The target is a PKD domain-containing protein from Pedobacter.

Target sequence: MKIEKLIGCLLIVAMSFVACKKTSERVIDCFGESFLLSVHVKVNEANGKQVATEVKYLGSKTISGIKWEYGDGSTESTTGLVGNHTYASAGTYTVKARVSFRDGKSSCEVDPTKNVSIQ

Starting minibinder: GEFRRAFREFLRDLRQNDDLNFREMVEEFSHFLEEMRKKGELDAEDEEMLRFLEFFVKKIQKMMEIDEDIDDQLKRQQFIKFLEAMMEAFA

The predicted pose of the binder on its target:
Amino acid sequence: MKIEKLIGCLLIVAMSFVACKKTSERVIDCFGESFLLSVHVKVNEANGKQVATEVKYLGSKTISGIKWEYGDGSTESTTGLVGNHTYASAGTYTVKARVSFRDGKSSCEVDPTKNVSIQ
Amino acid sequence: GEFRRAFREFLRDLRQNDDLNFREMVEEFSHFLEEMRKKGELDAEDEEMLRFLEFFVKKIQKMMEIDEDIDDQLKRQQFIKFLEAMMEAFA
């Protein structure tokens, strides 16, 4: 095989190998991130209808933003990991954090939840 | 290779064990990975897969220390599906 054809073959193989690895990592990373996220909700001691919410994340990706859904129809978009909300009524609510990840041109969303009882 | 065959057999056994919760499944998987590490002499692809899974399981175990309520029935089913996806991604 001439050197020119050998170099071309190596480049094509290398590009294919890198693309294959990236695809696998993208699939695994997004689904796997669901196990590395947790929503924590702390009810304010002075006002039992007021909560502070926080996403805990043990992965290595960049979180680009969080869309909070507080379960009473209220939402909040934050660039940080913390949200704040005051419920109008007692009840059990499901807090959802719609966590957006950025990885180059690829993005994915993982939506951890936590139930909270408001007295 | 031998790792992938053993992994497939582990998954089959895990799916049949209805008594395990998520935390117990993660512990069983961690033990499986330790046994595969002790056998040694994995090819490069199996070694890469084992290293990734060991790192990932350590992160899950750390999250279990932080989140008291992580032992969720839904996470059990999701973990099995995740391991199945890993098998397919490295096939």

All structures and effects here were computed by comparing predicted interfaces, and none was measured.

## Step 1: F56L

The binder's Phe56, in helix 3, lay against target Gly32, Phe35 and Leu36. Given F56L, the model expected diminished binding, so the starting sequence remained the working design. Leucine kept only the Leu36 contact. Glycine leaves a hollow in a helix surface, which a broad ring probably covered better.

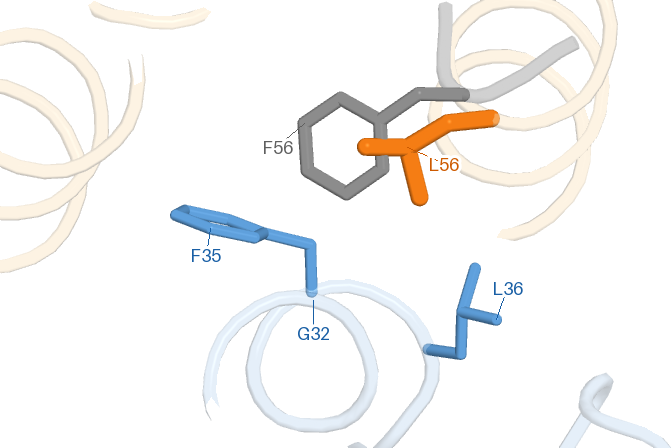
F56L beside target Gly32, Phe35 and Leu36, with the old side chain gray, the new one orange and target residues blue. In every panel, a dashed line is a polar contact in that particular model; the text counts only contacts that most of the models share.

## Step 2: F79V

Phe79, in the binder's helix 4, touched target Phe35. F79V is worth a look because it severely impaired predicted binding, and it was dropped. The variant could not be placed reliably on the target. Valine may have been too short to reach Phe35 or support the binder's own core.

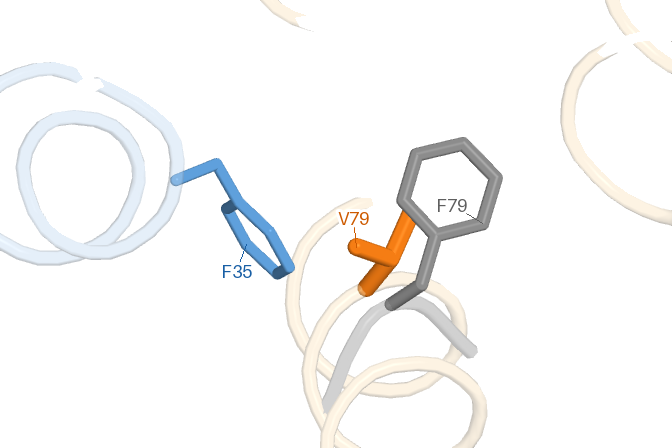
F79V laid onto the earlier design's pose, with target Phe35.

## Step 3: K81F/A89V

In helix 4, binder Lys81 touched target Phe31, and binder Ala89 touched target Ser24. Together the replacements shifted predicted binding favorably, giving a new working design. Phe81 met Phe31, and Val89 extended to target Ile28, although binder Glu48 lost its salt bridge to target Lys21. Added hydrophobic contact probably helped, but this step could not divide the credit.

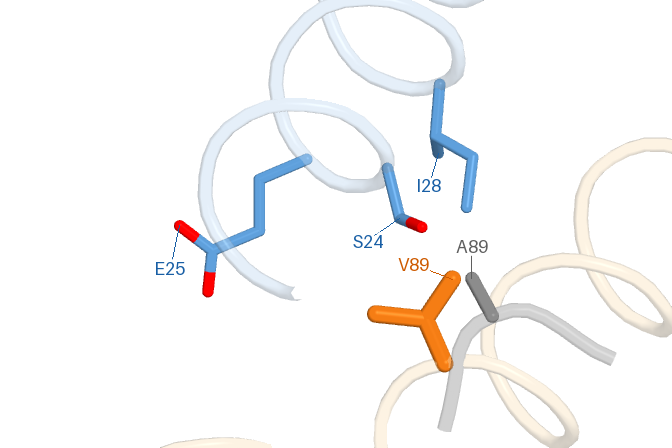
A89V with target Ser24, Glu25 and Ile28.

## Step 4: F52Y

Binder Phe52 had originally touched target Ile28 but now had no steady partner. What F52Y did to predicted binding was strengthen it, and it was carried forward. Tyrosine only grazed target Asp29, while binder Val89 gained contact with target Glu25, and binder Phe90 with Ile28. The benefit may have been indirect, through better seating of helix 4.

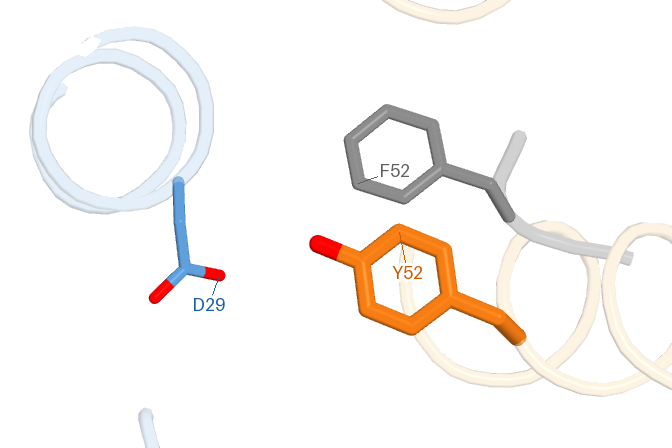
F52Y with target Asp29.

## Step 5: L74M/F81K

Binder Leu74 had no steady target contact, while Phe81 rested against target Phe31. This variant was predicted to bind far less tightly than the working design and was discarded. Met74 also found no partner, Lys81 only brushed Phe31, and binder Phe90 lost target Glu25 and Ile28. Losing the aromatic pairing was the likelier cause, though L74M was never tested alone.

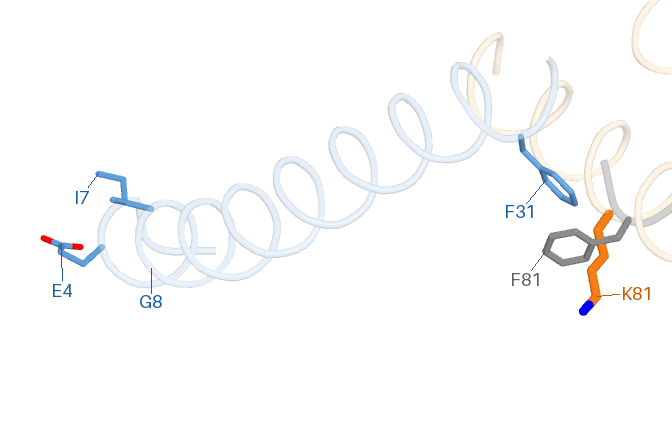
F81K with target Phe31 and nearby Glu4, Ile7 and Gly8.

## Step 6: F56Y

Binder Phe56 still covered target Gly32, Phe35 and Leu36. With F56Y, the model expected weaker binding, so phenylalanine stayed. Tyrosine hydrogen-bonded to target Glu33 but lost Phe35, and binder Phe90 again lost its contacts. Since leucine had also let go of Phe35, that contact seemed more valuable than an added polar bond.

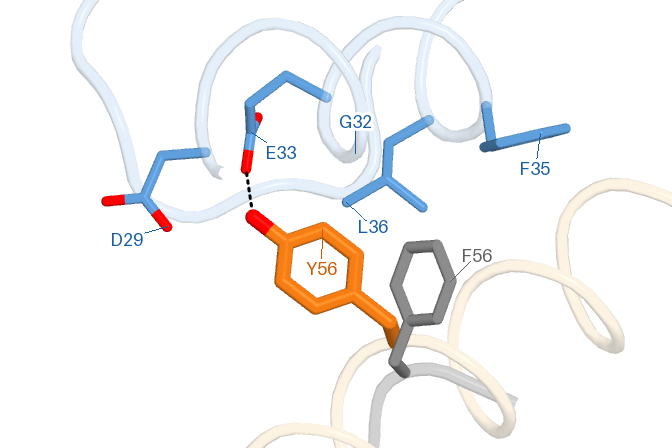
F56Y with target Gly32, Glu33, Phe35 and Leu36.

## Step 7: I66E

Ile66, at the end of the binder's helix 3, leaned on target Leu58. I66E deserves attention because it sharply reduced predicted binding, and it was rejected. Glutamate only skimmed target His40 and Lys56, and binder Asp67 lost its hydrogen bond to target Ser38. A nearby lysine apparently could not make up for replacing Leu58's nonpolar partner with a charge.

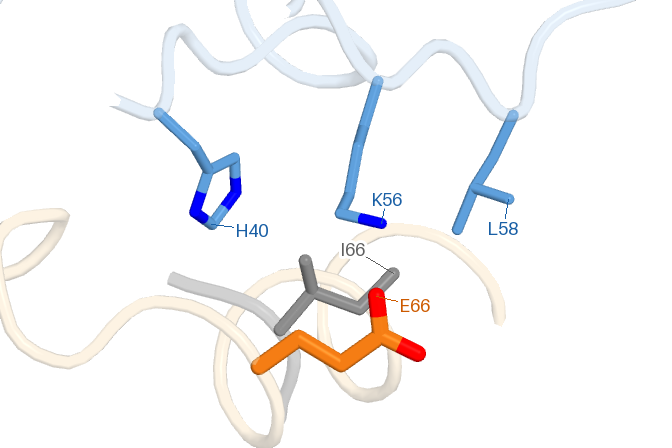
I66E with target His40, Lys56 and Leu58.

## Step 8: F81N

Binder Phe81 was paired with target Phe31. Placed in the working design, F81N shifted predicted binding very unfavorably and was not kept. Asparagine still touched Phe31, but the pose moved, separating binder Phe56, Ala85 and Val89 from target Leu36, Ile28 and Glu25, respectively. Together with the lysine result, this suggested that a large hydrophobic ring here steadied the whole interface.

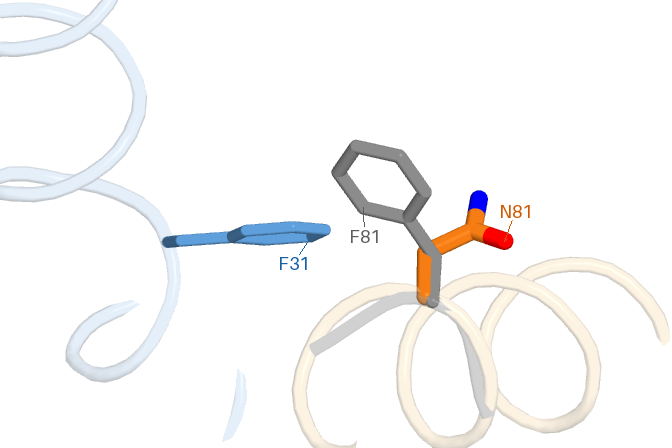
F81N with target Phe31, the old binder laid onto the new pose.

## Step 9: K75Y

Binder Lys75 touched target Phe35 and hydrogen-bonded to the backbone of target Ser34. The computed effect of K75Y was to weaken binding, so lysine stayed. Tyrosine kept the Phe35 contact but lost the hydrogen bond. Lysine probably suited this spot because its flexible carbon chain could lie along the ring while its amine reached the backbone.

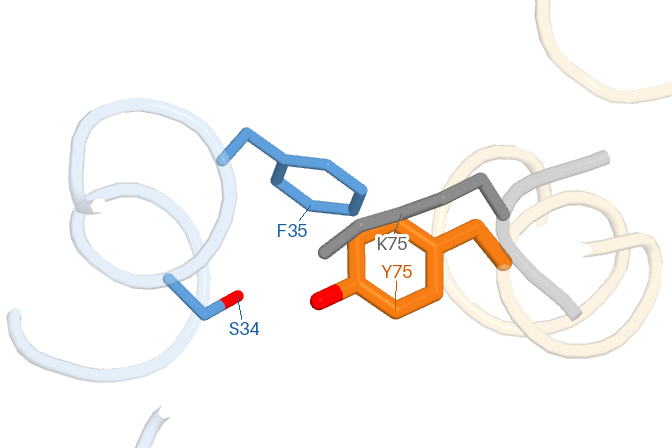
K75Y with target Ser34 and Phe35.

## Step 10: V89A

Binder Val89 sat against target Ser24, Glu25 and Ile28. The V89A variant was predicted to bind less tightly, and valine was retained. Alanine made only glancing contact with Ser24 and Ile28, and neighboring Phe90 lost its hold on the target. This reversal showed that valine contributed in its own right, probably by filling space that alanine left open.

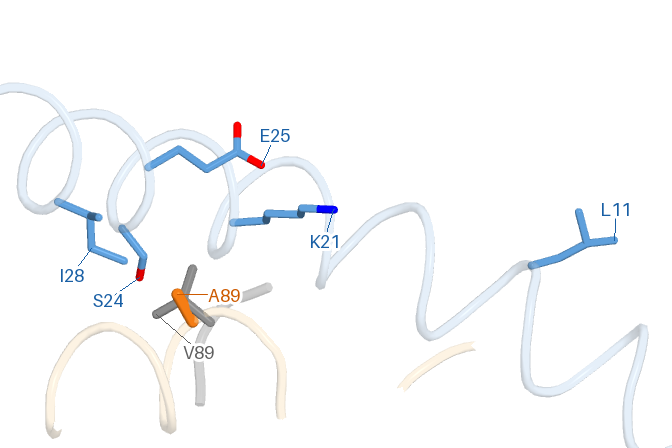
V89A with target Ser24, Glu25 and Ile28.

## Step 11: D69Y/F90K

The binder's loop residue Asp69 formed a salt bridge with target Lys114, and binder Phe90 touched target Glu25 and Ile28. Given both replacements, the model expected essentially unaltered binding, and the working design stood. Tyr69 had no steady partner, while Lys90 kept Glu25 and formed a salt bridge with target Asp29. Either the gains and losses canceled, or neither position mattered much.

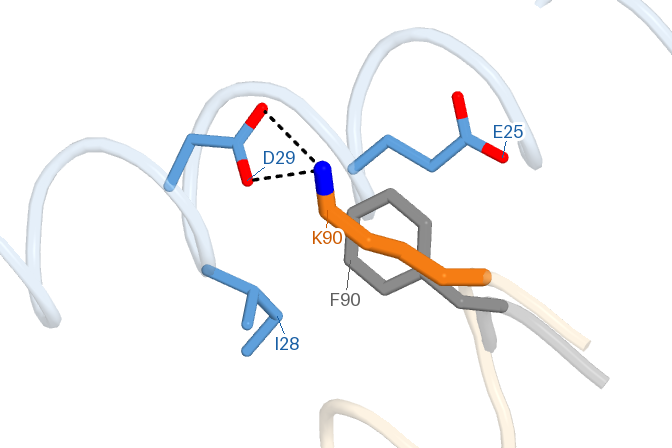
F90K with target Glu25, Ile28 and Asp29.

## Step 12: M63S

Met63, in the binder's helix 3, reached across target Leu36, Leu37, Ser38 and Leu58. M63S is instructive because it greatly impaired predicted binding, and it was discarded. Serine only brushed target Phe35, Leu36 and Leu58, and binder Asp67 lost its salt bridge to target Lys114. The small polar side chain probably left a largely hydrophobic pocket unfilled.

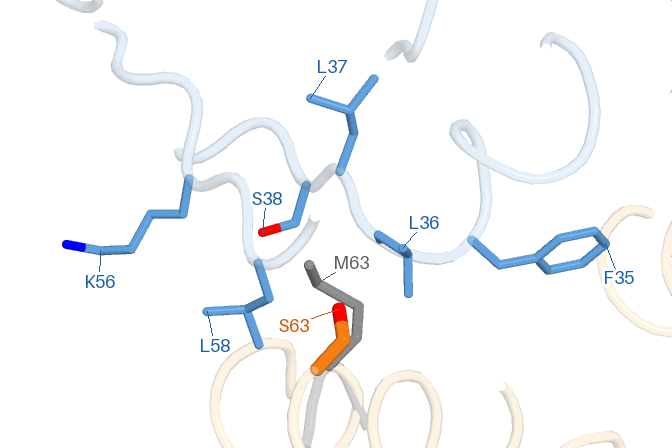
M63S with target Phe35, Leu36, Leu37, Ser38 and Leu58.

## Step 13: M63I

The next replacement also removed binder Met63 from among target Leu36, Leu37, Ser38 and Leu58. M63I left predicted binding about where it was, and methionine stayed. Isoleucine reached all the same residues, suggesting that the pocket needed nonpolar bulk more than methionine in particular.

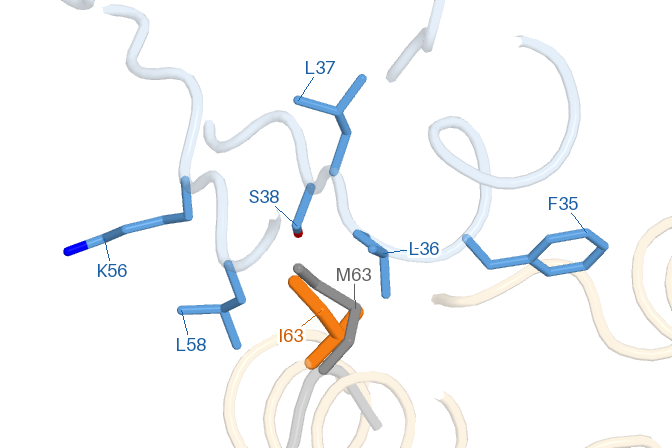
M63I with target Leu36, Leu37, Ser38 and Leu58.

## Step 14: M86F

Binder Met86, in helix 4, touched target Ile28. What M86F did in the model was strengthen binding, so it joined the working design. Phenylalanine met the same isoleucine, perhaps more snugly with its broad, rigid ring. The backbone of binder Val89 also hydrogen-bonded to target Lys21, but that bond had appeared in steps 7 and 13 without a net benefit, so the contacts did not fully explain the gain.

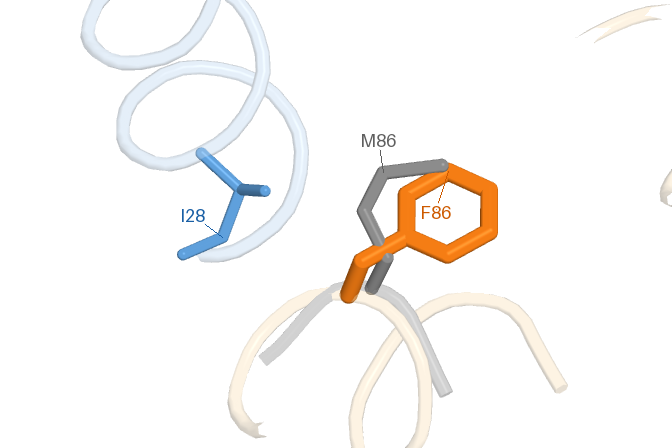
M86F with target Ile28.

## Step 15: F56L/M63F

Binder Phe56 covered target Gly32, Phe35 and Leu36, while Met63 filled the pocket between target Leu36 and Leu58. The double variant was predicted to bind less tightly and was set aside. Leu56 kept only Gly32. Phe63 added target Lys56 and Tyr57, but binder Ile66 lost Lys56 and Leu58, possibly crowded out. Since F56L had already been unfavorable alone, the loss could not be pinned on M63F.

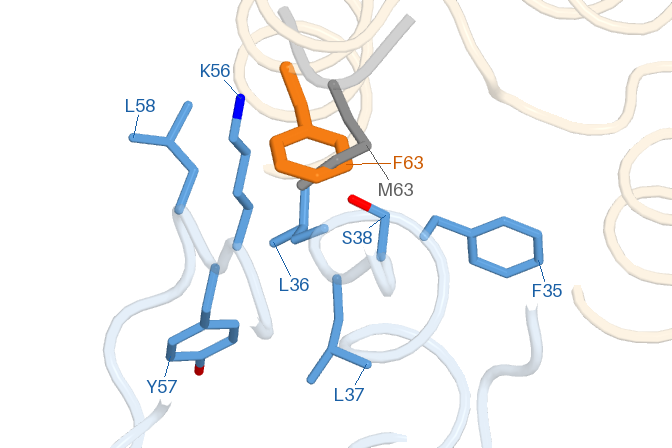
M63F, from F56L/M63F, with target Leu36, Leu37, Ser38, Lys56, Tyr57 and Leu58.

## Step 16: M63F/F90N

Binder Met63 occupied that same pocket, and Phe90 lay against target Glu25 and Ile28. For this pair, the model expected greatly diminished binding, and neither replacement was kept. Asn90 had no steady contact. Phe63 reached target Lys56, but binder Phe56 lost target Leu36, and binder Lys59 lost its hydrogen bond to the backbone of target Leu58. Crowding at position 63, lost contact at 90, or both could have been responsible.

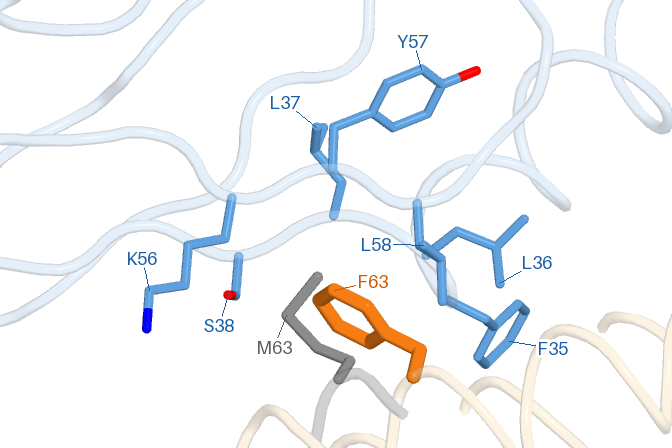
M63F, from M63F/F90N, with target Leu36, Leu37, Ser38, Lys56 and Leu58.

## Step 17: E9R/M36Q

Neither Glu9 in the binder's helix 1 nor Met36 in its helix 2 had a steady target contact. The pair did not appreciably move predicted binding and was not adopted. Both new residues also lacked partners, which probably explained the flat result, although binder Met63 and Asp67 lost interactions with target Ser38.

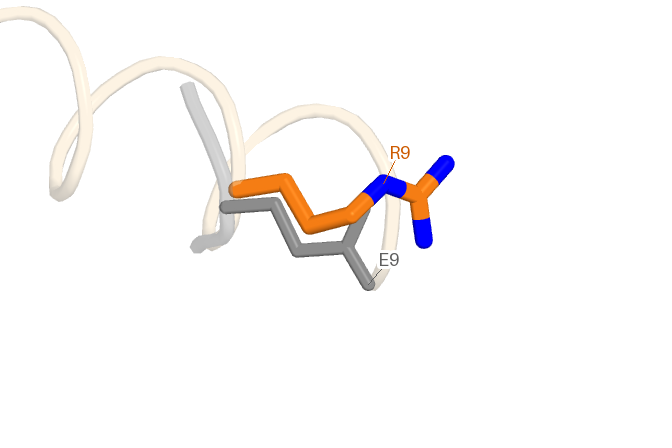
E9R, with no target residue close enough to be drawn.

## The final design and what the target wants

The best design came from step 14. It carried F52Y/K81F/M86F/A89V and was predicted to bind far better than the start, with a confidently modelled interface.

Final sequence: GEFRRAFREFLRDLRQNDDLNFREMVEEFSHFLEEMRKKGELDAEDEEMLRYLEFFVKKIQKMMEIDEDIDDQLKRQQFIFFLEAFMEVFA

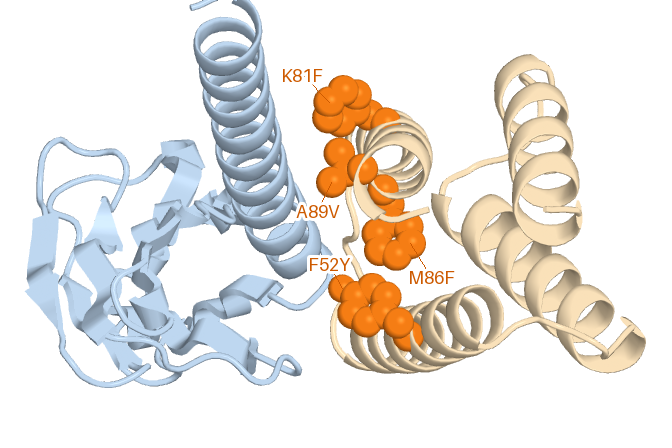
The final complex, with the target pale blue, the binder pale orange and side chains that differ from the start as orange spheres.

The predictions favor hydrophobic coverage of the target's Ile28, Phe31, Gly32 and Phe35. On the binder, that means phenylalanine at 56, 79, 81 and 86, valine over alanine at 89, and probably the untested Phe82 between them. Toward target Leu36 and Leu58, they favor methionine or isoleucine at binder position 63 and isoleucine at 66. Polar groups fit at the edges, with tyrosine preferred at 52 and lysine at 75 for its bond to the target backbone.

The predictions argue against shrinking the hydrophobic anchors, putting polar or charged residues at 63, 66 or 81, and adding a hydroxyl at 56. Phenylalanine at 63 remains doubtful, since it appeared only in unfavorable pairs. A new hydrogen bond or salt bridge did not by itself ensure better predicted binding, so the nonpolar contacts are the ones to protect first.